# Mutations in an antibody Fv directed at a bacterial DUF4911 protein

The target was a bacterial DUF4911 domain-containing protein, or possibly a single domain of it.

Target sequence: MATNCGTSETIKQRYRVDRSKIAFLRFIIEAYDGLAILTTLDSEAGFIELRIAPGCVRDVETILEDLEHDIMMEKVEI

The site spanned β-strands and adjoining loops and helices, mixing hydrophobic and charged side chains.

Starting Fv: VH: QVQLVQSGAEVKKPGSSVKVSCKASGGTSNALIISWVRQAPGQGLEYLGWISIYYGAKKYNEKFKGRVTITADKSTSTAYMELSSLRSEDTAVYYCAREEDIGSDDEPDGYWGQGTMVTVSS VL: DVVMTQSPLSLPVTLGQPASISCRSSQSLLFSDGNNYLYWFQQRPGQSPRRLIYKASNRASGVPDRFSGSGSGTDFTLKISRVEAEDVGVYYCMQEKQLPYTFGQGTKLEIK

Predicted structure:
């Protein structure tokens, strides 16, 4: 995985996830230096926001597609 | 304990729109998610989508995307469902319900509104 | 969409006798966490639906112990060990593994 995809404005994507897995998801996503930052919007409802480095969206989505086998999550509109 | 109270019955003509409200009370949680489900007379249940009252996060059943609009007003703890371009097959009781946490091991709450009858006829 | 198929659609039962309702899904409802995302609801005449069973086999609070759920993957069963007059209504299975969440057609339980 490339860890430095771009330097322009971040891309925001939001998800509803299994709240018990937020810490694990954060650990995995942020292990890829410079790829994305996970912010918890509401831990009880399981809402998170990913601030993805420009040009890194496909890399992040590939990681999430792998994780969807083990973590219940869905992309949401806000 | 959360209570969900819906707006009253509506009679509409084909091609018009209807907006049903669902007011939540008895709870003060930012995590409140309201789903919308409908039931045509003598038929089963059909899921329309959900909204987070506080954050406005939402998801639609793709079958209805483009005709259904789900919104919320967090200051009044009220969710709304608007269905446009009404047809006779949209005649149904429309329910709001508290949405269960995704992936949670906890026992889900099962609170439903009383239902709103929407009749579409010429 | 995950198609949920119930049988029977009509279930006349003598008071005090057992009842059994089947629900089949077009896709497995078993997730890697070990849970089956299958739910049973009861709708009494003139009322909103209420949840009876969550995650295939767990009774919701306040549901009498004569109700039980079983099954895994694609085949699920709701059982009532001894039907009472208050059990009249329509029973639905529902899946919450994959959006859009979908319901079975319903099984109408009547006292014969």
């Amino acid at each position: 995985m490339a860890t430095n995809c771009g330097t322009s404005e971040t891309i925001k994507q939001r998800y509803r996830v299994d709240r018990s897995k937020i810490a694990f998801l954060r650990f995995i996503i942020e292990a890829y230096d410079g790829l994305a930052i996970l912010t918890t919007l509401d831990s009880e409802a399981g809402f998170i926001e990913l601030r993805i480095a420009p040009g890194c969206v496909r890399d992040v989505e590939t990681i999430l597609e792998d994780l969807e086998h083990d973590i219940m999550m869905e992309k949401v509109e806000i | 304990q959360v209570q969900l109270v819906q707006s009253g019955a509506e009679v509409k003509k084909p091609g018009s729109s209807v907006k049903v409200s669902c007011k939540a009370s008895g709870g003060t949680s930012n995590a409140l998610i309201i789903s919308w489900v409908r039931q045509a007379p003598g038929q089963g249940l059909e899921y329309l989508g959900w909204i987070s009252i506080y954050y406005g996060a939402k998801k639609y059943n793709e079958k209805f995307k483009g005709r259904v609009t789900i919104t919320a007003d967090k200051s009044t703890s009220t969710a709304y469902m608007e269905l446009s371009s009404l047809r006779s097959e949209d005649t149904a009781v429309y329910y709001c319900a508290r949405e269960e946490d995704i992936g949670s091991d906890d026992e889900p709450d099962g609170y439903w509104g009383q239902g709103t009858m929407v009749t579409v006829s010429s | 969409d995950v198609v949920m198929t119930q049988s029977p659609l009509s279930l006349p039962v003598t008071l005090g006798q057992p009842a059994s309702i089947s629900c089949r899904s077009s896709q497995s409802l078993l997730f890697s966490d070990g849970n089956n995302y299958l739910y049973w609801f009861q709708q009494r005449p003139g009322q909103s639906p209420r949840r009876l069973i969550y995650k295939a086999s767990n009774r919701a609070s306040g549901v009498p112990d004569r109700f039980s759920g079983s099954g895994s993957g694609t085949d699920f069963t709701l059982k009532i060990s001894r039907v009472e007059a208050e059990d009249v209504g329509v029973y639905y299975c529902m899946q919450e593994k994959q959006l859009p969440y979908t319901f079975g057609q319903g099984t109408k339980l009547e006292i014969k």

Numbering is sequential along each chain, and antibody residues are labelled heavy or light. Initially, heavy CDR-H1 and CDR-H2 surrounded target Phe47, heavy CDR-H3 lay against target Arg16, Arg19 and Met72, and light CDR-L1 covered target His69 to Met72. All complexes were modelled, and every binding outcome is a prediction drawn from them rather than a measurement.

Each variant was made from, and compared with, the best design up to that point, termed the working design.

## 1. Light Tyr37→Gly

Light Tyr37, in CDR-L1, rested against target Met72. The model suggested that glycine here left affinity lower than before, and the mutation was dropped. The variant could not be placed reliably on the target. Removing the ring probably left the methionine less well covered.

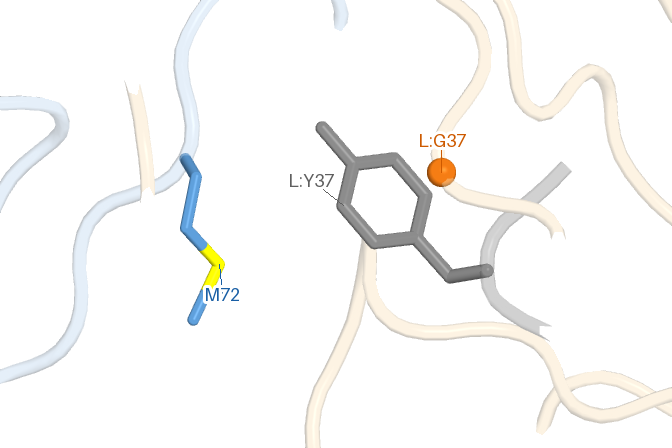
Light Tyr37→Gly near target Met72, with the old side chain in gray, the new residue in orange and the target in blue. In every panel, a dashed line is a polar contact in that particular model; the discussion ignores those that don't recur across predictions.

## 2. Heavy Ser52→Arg and light Ser32→Gly

Heavy Ser52, in CDR-H2, touched target Phe47, while light Ser32, in CDR-L1, hydrogen-bonded to target Asp70 and the His69 backbone. With both mutations, the Fv was expected to bind much less tightly, and neither was kept. No dependable complex emerged. Crowding by arginine, lost hydrogen bonds or both could have been responsible.

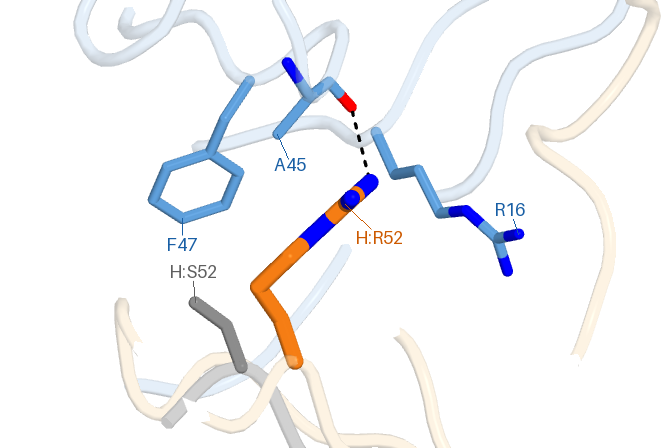
Heavy Ser52→Arg with target Arg16, Ala45 and Phe47.

## 3. Heavy Ala57→Lys

Heavy Ala57, in CDR-H2, contacted target Phe47 and Ile78. Lysine was predicted to be strongly detrimental to binding and was rejected. The binding mode became uncertain, plausibly because a charged amine is costly to bury against hydrophobic side chains.

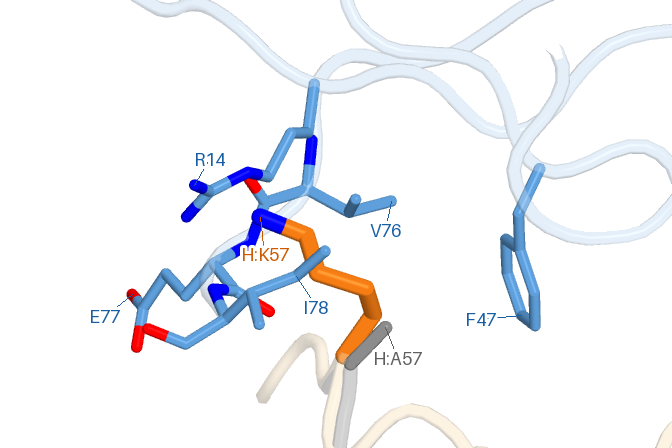
Heavy Ala57→Lys, overlaid on the earlier design's pose, with target Arg14, Phe47, Val76, Glu77 and Ile78.

## 4. Heavy Asp101→Ile

Heavy Asp101, in CDR-H3, formed a salt bridge with target Arg19. With isoleucine, predicted binding improved, and this variant became the working design.

The new side chain met target Ala45, and heavy Ile102 gained a backbone-to-backbone hydrogen bond with target Arg19, although heavy Asp106 also lost its salt bridge to that arginine. Exposed ion pairs often contribute little in water, so nonpolar packing and backbone pairing may have outweighed them.

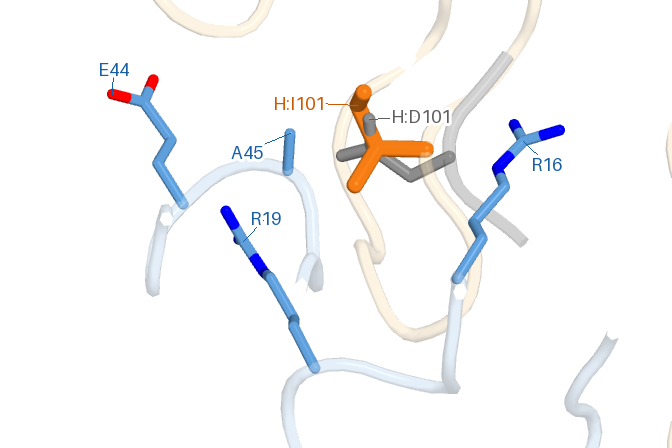
Heavy Asp101→Ile with target Arg16, Arg19, Glu44 and Ala45.

## 5. Heavy Gly56→Tyr and light Phe31→Leu

Heavy Gly56, in CDR-H2, grazed target Glu77 and Ile78, and light Phe31, in CDR-L1, lay across target His69 to Met72. In the model, the pair greatly weakened the interface and was discarded.

Heavy Tyr56 still made little contact, and light Leu31 reached only target Met72. Glycine permits backbone angles that other residues resist, so its loss may have strained the loop, but the two effects were not separated.

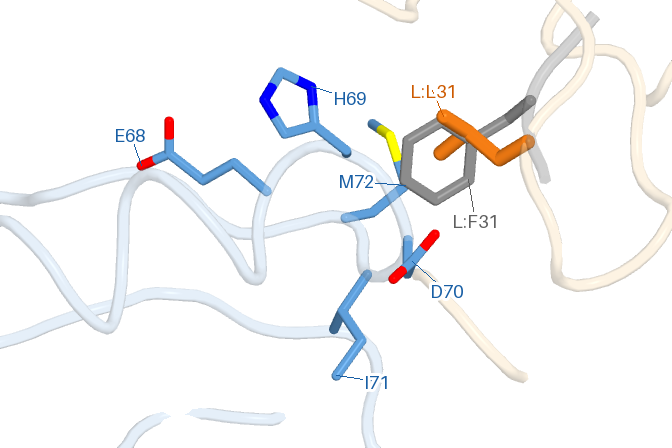
Light Phe31→Leu with target Glu68 to Met72.

## 6. Light Tyr37→Pro

Light Tyr37 still leaned on target Met72. Proline was expected to weaken binding and was not retained. It made no stable contact, and neighbouring light Phe31 and Ser32 lost their hold on target His69. Proline probably reshaped CDR-L1, at a cost that a new salt bridge from light Asp33 to target Lys21 did not repay.

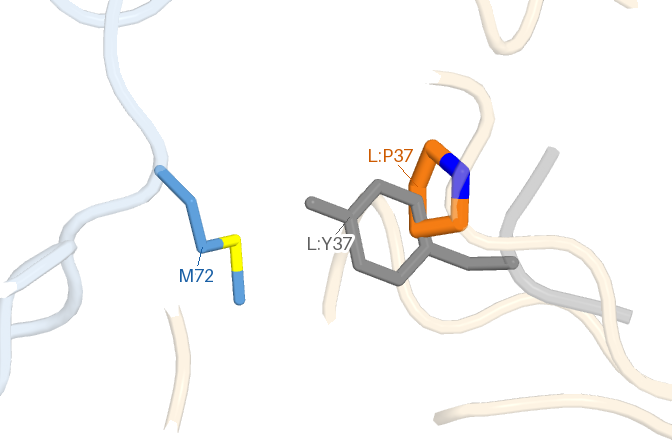
Light Tyr37→Pro with target Met72.

## 7. Heavy Gly56→Asn and heavy Lys58→Trp

In CDR-H2, heavy Gly56 skirted target Glu77 and Ile78, while heavy Lys58 lay against that glutamate and paired with its backbone. The model suggested that the two mutations left affinity far lower, and they were set aside.

Heavy Trp58 preserved both interactions and heavy Asn56 remained peripheral, though heavy Tyr60 lost contact with target Glu77. These changes hardly explained so large a drop. Replacement of the glycine, shared with variant 5, was one possible cause.

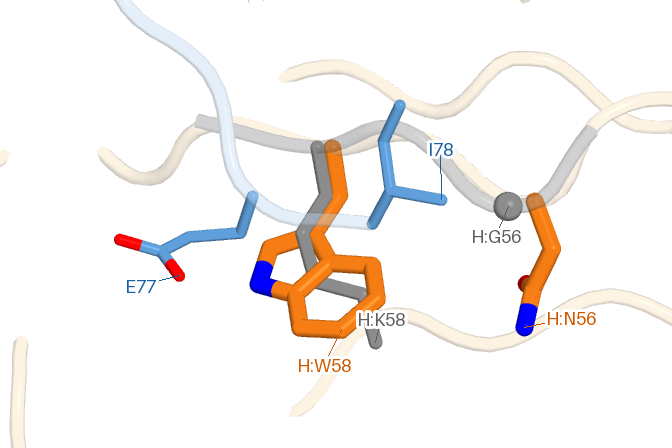
Heavy Lys58→Trp and Gly56→Asn with target Glu77 and Ile78.

## 8. Heavy Gly103→Ala

Heavy Gly103, in CDR-H3, only brushed target Asp18, Arg19 and Ser20. With alanine, the Fv was expected to bind far less tightly, so glycine stayed. The complex was too uncertain to assign contacts. Such sensitivity to one methyl group suggested tight space or a backbone conformation that needed glycine.

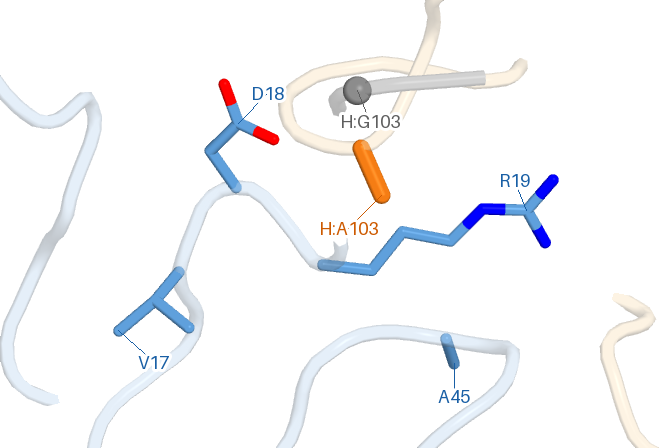
Heavy Gly103→Ala, overlaid on the earlier design's pose, with target Val17, Asp18, Arg19 and Ala45.

## 9. Heavy Lys59→Tyr

Heavy Lys59, in CDR-H2, hydrogen-bonded to the backbone of target Lys75. Tyrosine was predicted to be detrimental to binding and was not adopted. It found no lasting contact, presumably because its rigid ring could not position a donor where the flexible lysine had.

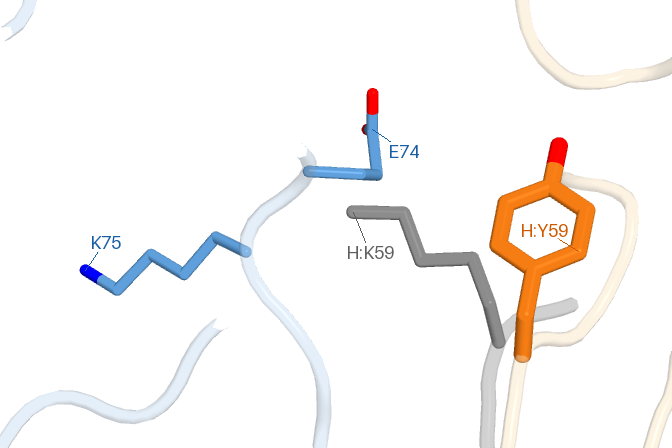
Heavy Lys59→Tyr with target Glu74 and Lys75.

## 10. Heavy Ile102→Asn

Heavy Ile102, in CDR-H3, sat among target Arg16, Val17, Asp18 and Met72 and paired with the Arg19 backbone. With asparagine, computed binding weakened sharply, and the mutation was rejected. No reliable placement was found. The polar amide probably suited this enclosed position poorly, giving up water without gaining good partners.

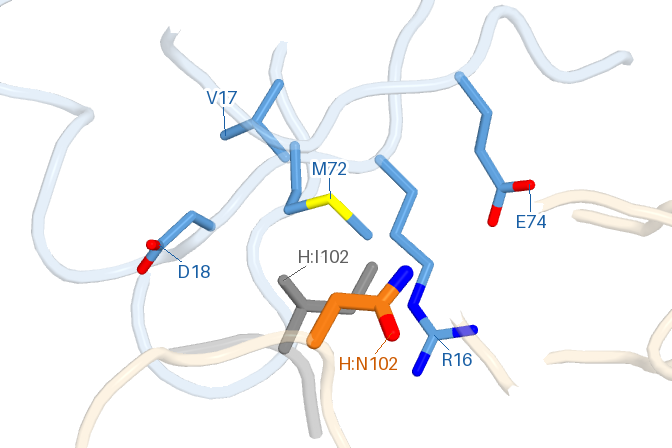
Heavy Ile102→Asn with target Arg16 to Asp18, Met72 and Glu74.

## 11. Heavy Ile102→Trp

The same heavy Ile102, between target Arg16 and Met72, was next replaced by tryptophan. In the model, this strengthened the interface, and the variant became the working design.

Heavy Trp102 kept the earlier contacts and backbone bond and extended to target Met73 and Glu74. The broad indole likely filled the site more completely, offsetting a lost salt bridge between heavy Glu99 and target Arg16.

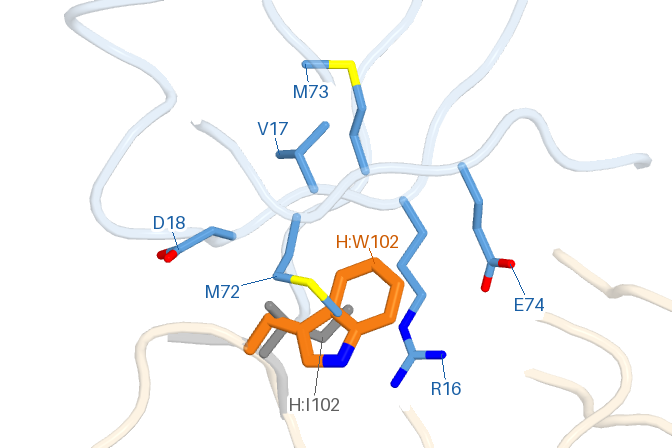
Heavy Ile102→Trp with target Arg16 to Asp18 and Met72 to Glu74.

## 12. Heavy Trp102→His

Heavy Trp102 bridged two target segments, Arg16 to Asp18 and Met72 to Glu74. Histidine was expected to weaken binding, and tryptophan was retained. The smaller ring lost target Val17, Met73 and Glu74, although the backbone bond survived and heavy Glu99 regained its salt bridge. Aromatic character apparently needed size and hydrophobic surface to go with it.

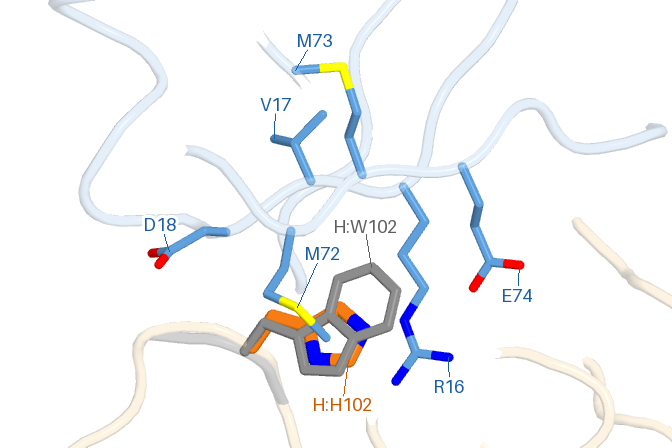
Heavy Trp102→His with target Arg16 to Asp18 and Met72 to Glu74.

## 13. Heavy Ser104→Ala

Heavy Ser104, in CDR-H3, made only glancing contact with target Arg19. The model suggested that alanine left affinity about where it was, and the working design was unchanged. Alanine was equally peripheral, and although some contacts around CDR-H2 shifted, the hydroxyl appeared dispensable.

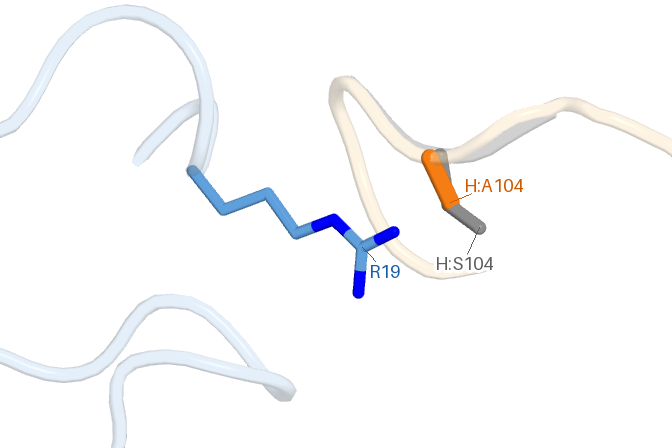
Heavy Ser104→Ala with target Arg19.

## 14. Heavy Glu99→Pro

Heavy Glu99, in CDR-H3, now scarcely reached target Arg16. With proline, the Fv was expected to bind less tightly, and the mutation was dropped. Proline had no persistent target contact. It may have distorted the base of the loop, besides removing a negative charge near the arginine.

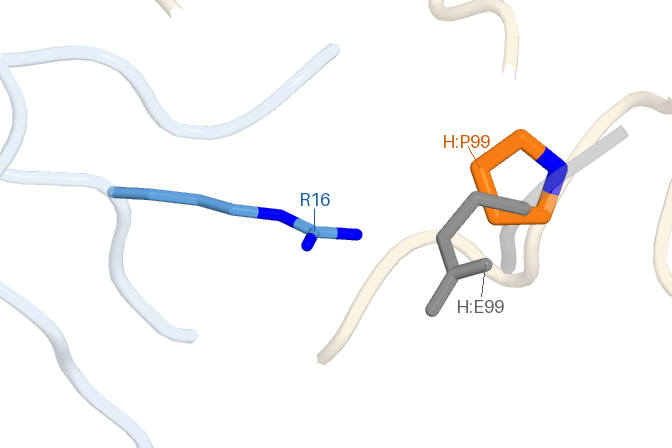
Heavy Glu99→Pro with target Arg16.

## 15. Heavy Trp102→Ser and light Phe31→Tyr

Heavy Trp102 filled the space between target Arg16 and Met72, and light Phe31 covered target His69 to Met72. Together, the mutations were predicted to be highly detrimental to binding and were discarded. The model settled on no trustworthy complex. Variants 10 and 12 made the small, polar serine the likelier cause, though tyrosine was not tested alone.

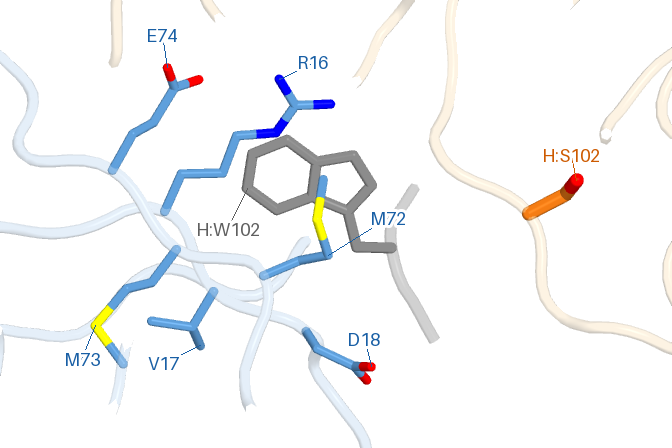
Heavy Trp102→Ser, overlaid on the earlier design's pose, with target Arg16 to Asp18 and Met72 to Glu74.

## 16. Heavy Ser52→Arg and light Tyr37→Phe

Heavy Ser52 adjoined target Phe47, and light Tyr37 adjoined target Met72. With both replaced, predicted binding weakened, and neither mutation was kept.

Heavy Arg52 formed a salt bridge with target Asp42 and touched target Ala45 and Phe47, while light Phe37 still met the methionine. These contacts did not explain the decline. The cost of accommodating arginine, the missing tyrosine hydroxyl or a lost hydrogen bond from heavy Trp50 to target Glu74 may have contributed.

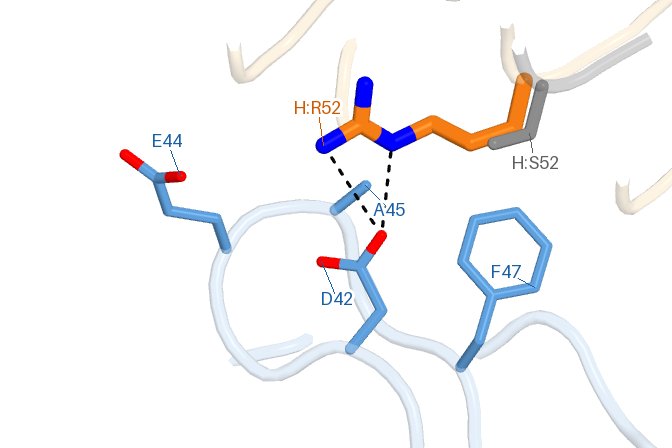
Heavy Ser52→Arg with target Asp42, Glu44, Ala45 and Phe47.

## 17. Heavy Ala57→Leu and light Phe31→Arg

Heavy Ala57 now contacted target Phe47 and Val76, and light Phe31 still spanned target His69 to Met72. In the model, the pair strengthened the interface, and both mutations were carried forward.

Heavy Leu57 kept the same partners, light Arg31 touched only target Met72, and heavy Tyr55 gained hydrogen bonds to target Asp42 and the Leu41 backbone. Leucine may have filled the hydrophobic patch better, and arginine may have complemented nearby acidic residues, although it formed no salt bridge. Neither could be credited alone.

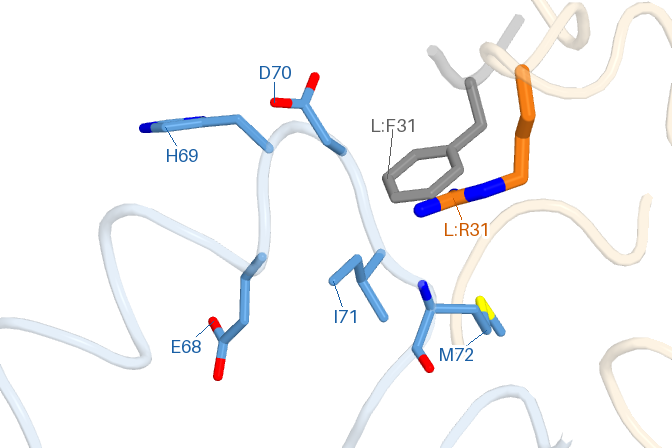
Light Phe31→Arg with target Glu68 to Met72.

## The final design and what the target favored

Variant 17 was the best overall and was predicted to bind far better than the starting Fv, with a confidently modelled interface. It carried heavy Ala57→Leu, Asp101→Ile and Ile102→Trp, together with light Phe31→Arg.

Final Fv: VH: QVQLVQSGAEVKKPGSSVKVSCKASGGTSNALIISWVRQAPGQGLEYLGWISIYYGLKKYNEKFKGRVTITADKSTSTAYMELSSLRSEDTAVYYCAREEIWGSDDEPDGYWGQGTMVTVSS VL: DVVMTQSPLSLPVTLGQPASISCRSSQSLLRSDGNNYLYWFQQRPGQSPRRLIYKASNRASGVPDRFSGSGSGTDFTLKISRVEAEDVGVYYCMQEKQLPYTFGQGTKLEIK

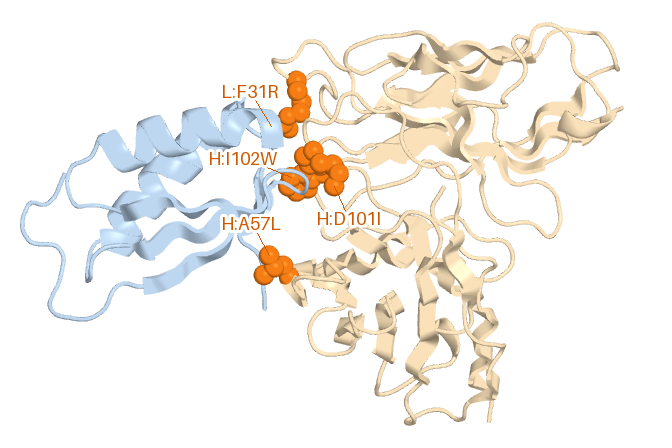
The final complex, with the target in pale blue, the Fv in pale orange and side chains that differ from the start as orange spheres.

The predictions most clearly favored hydrophobic residues in CDR-H3: tryptophan at heavy 102, between target Arg16 and Met72, and isoleucine at heavy 101, against target Ala45 and Arg19. Around target Phe47, the best model retained heavy Ile33, Trp50, Ser52 and Tyr55 and had a nonpolar residue at heavy 57. Along target Glu74 to Glu77, it used the backbone of heavy 58 and a lysine at heavy 59. Beside target Met72, tyrosine was preferred at light 37, whereas arginine at light 31 was supported only together with heavy Leu57.

The predictions disfavored smaller polar residues at heavy 102, lysine at heavy 57, tyrosine at heavy 59, proline at heavy 99, and glycine or proline at light 37. Arginine at heavy 52 fared poorly, though it was tried only in pairs. Despite their sparse contacts, they favored keeping the glycines at heavy 103 and, less certainly, heavy 56.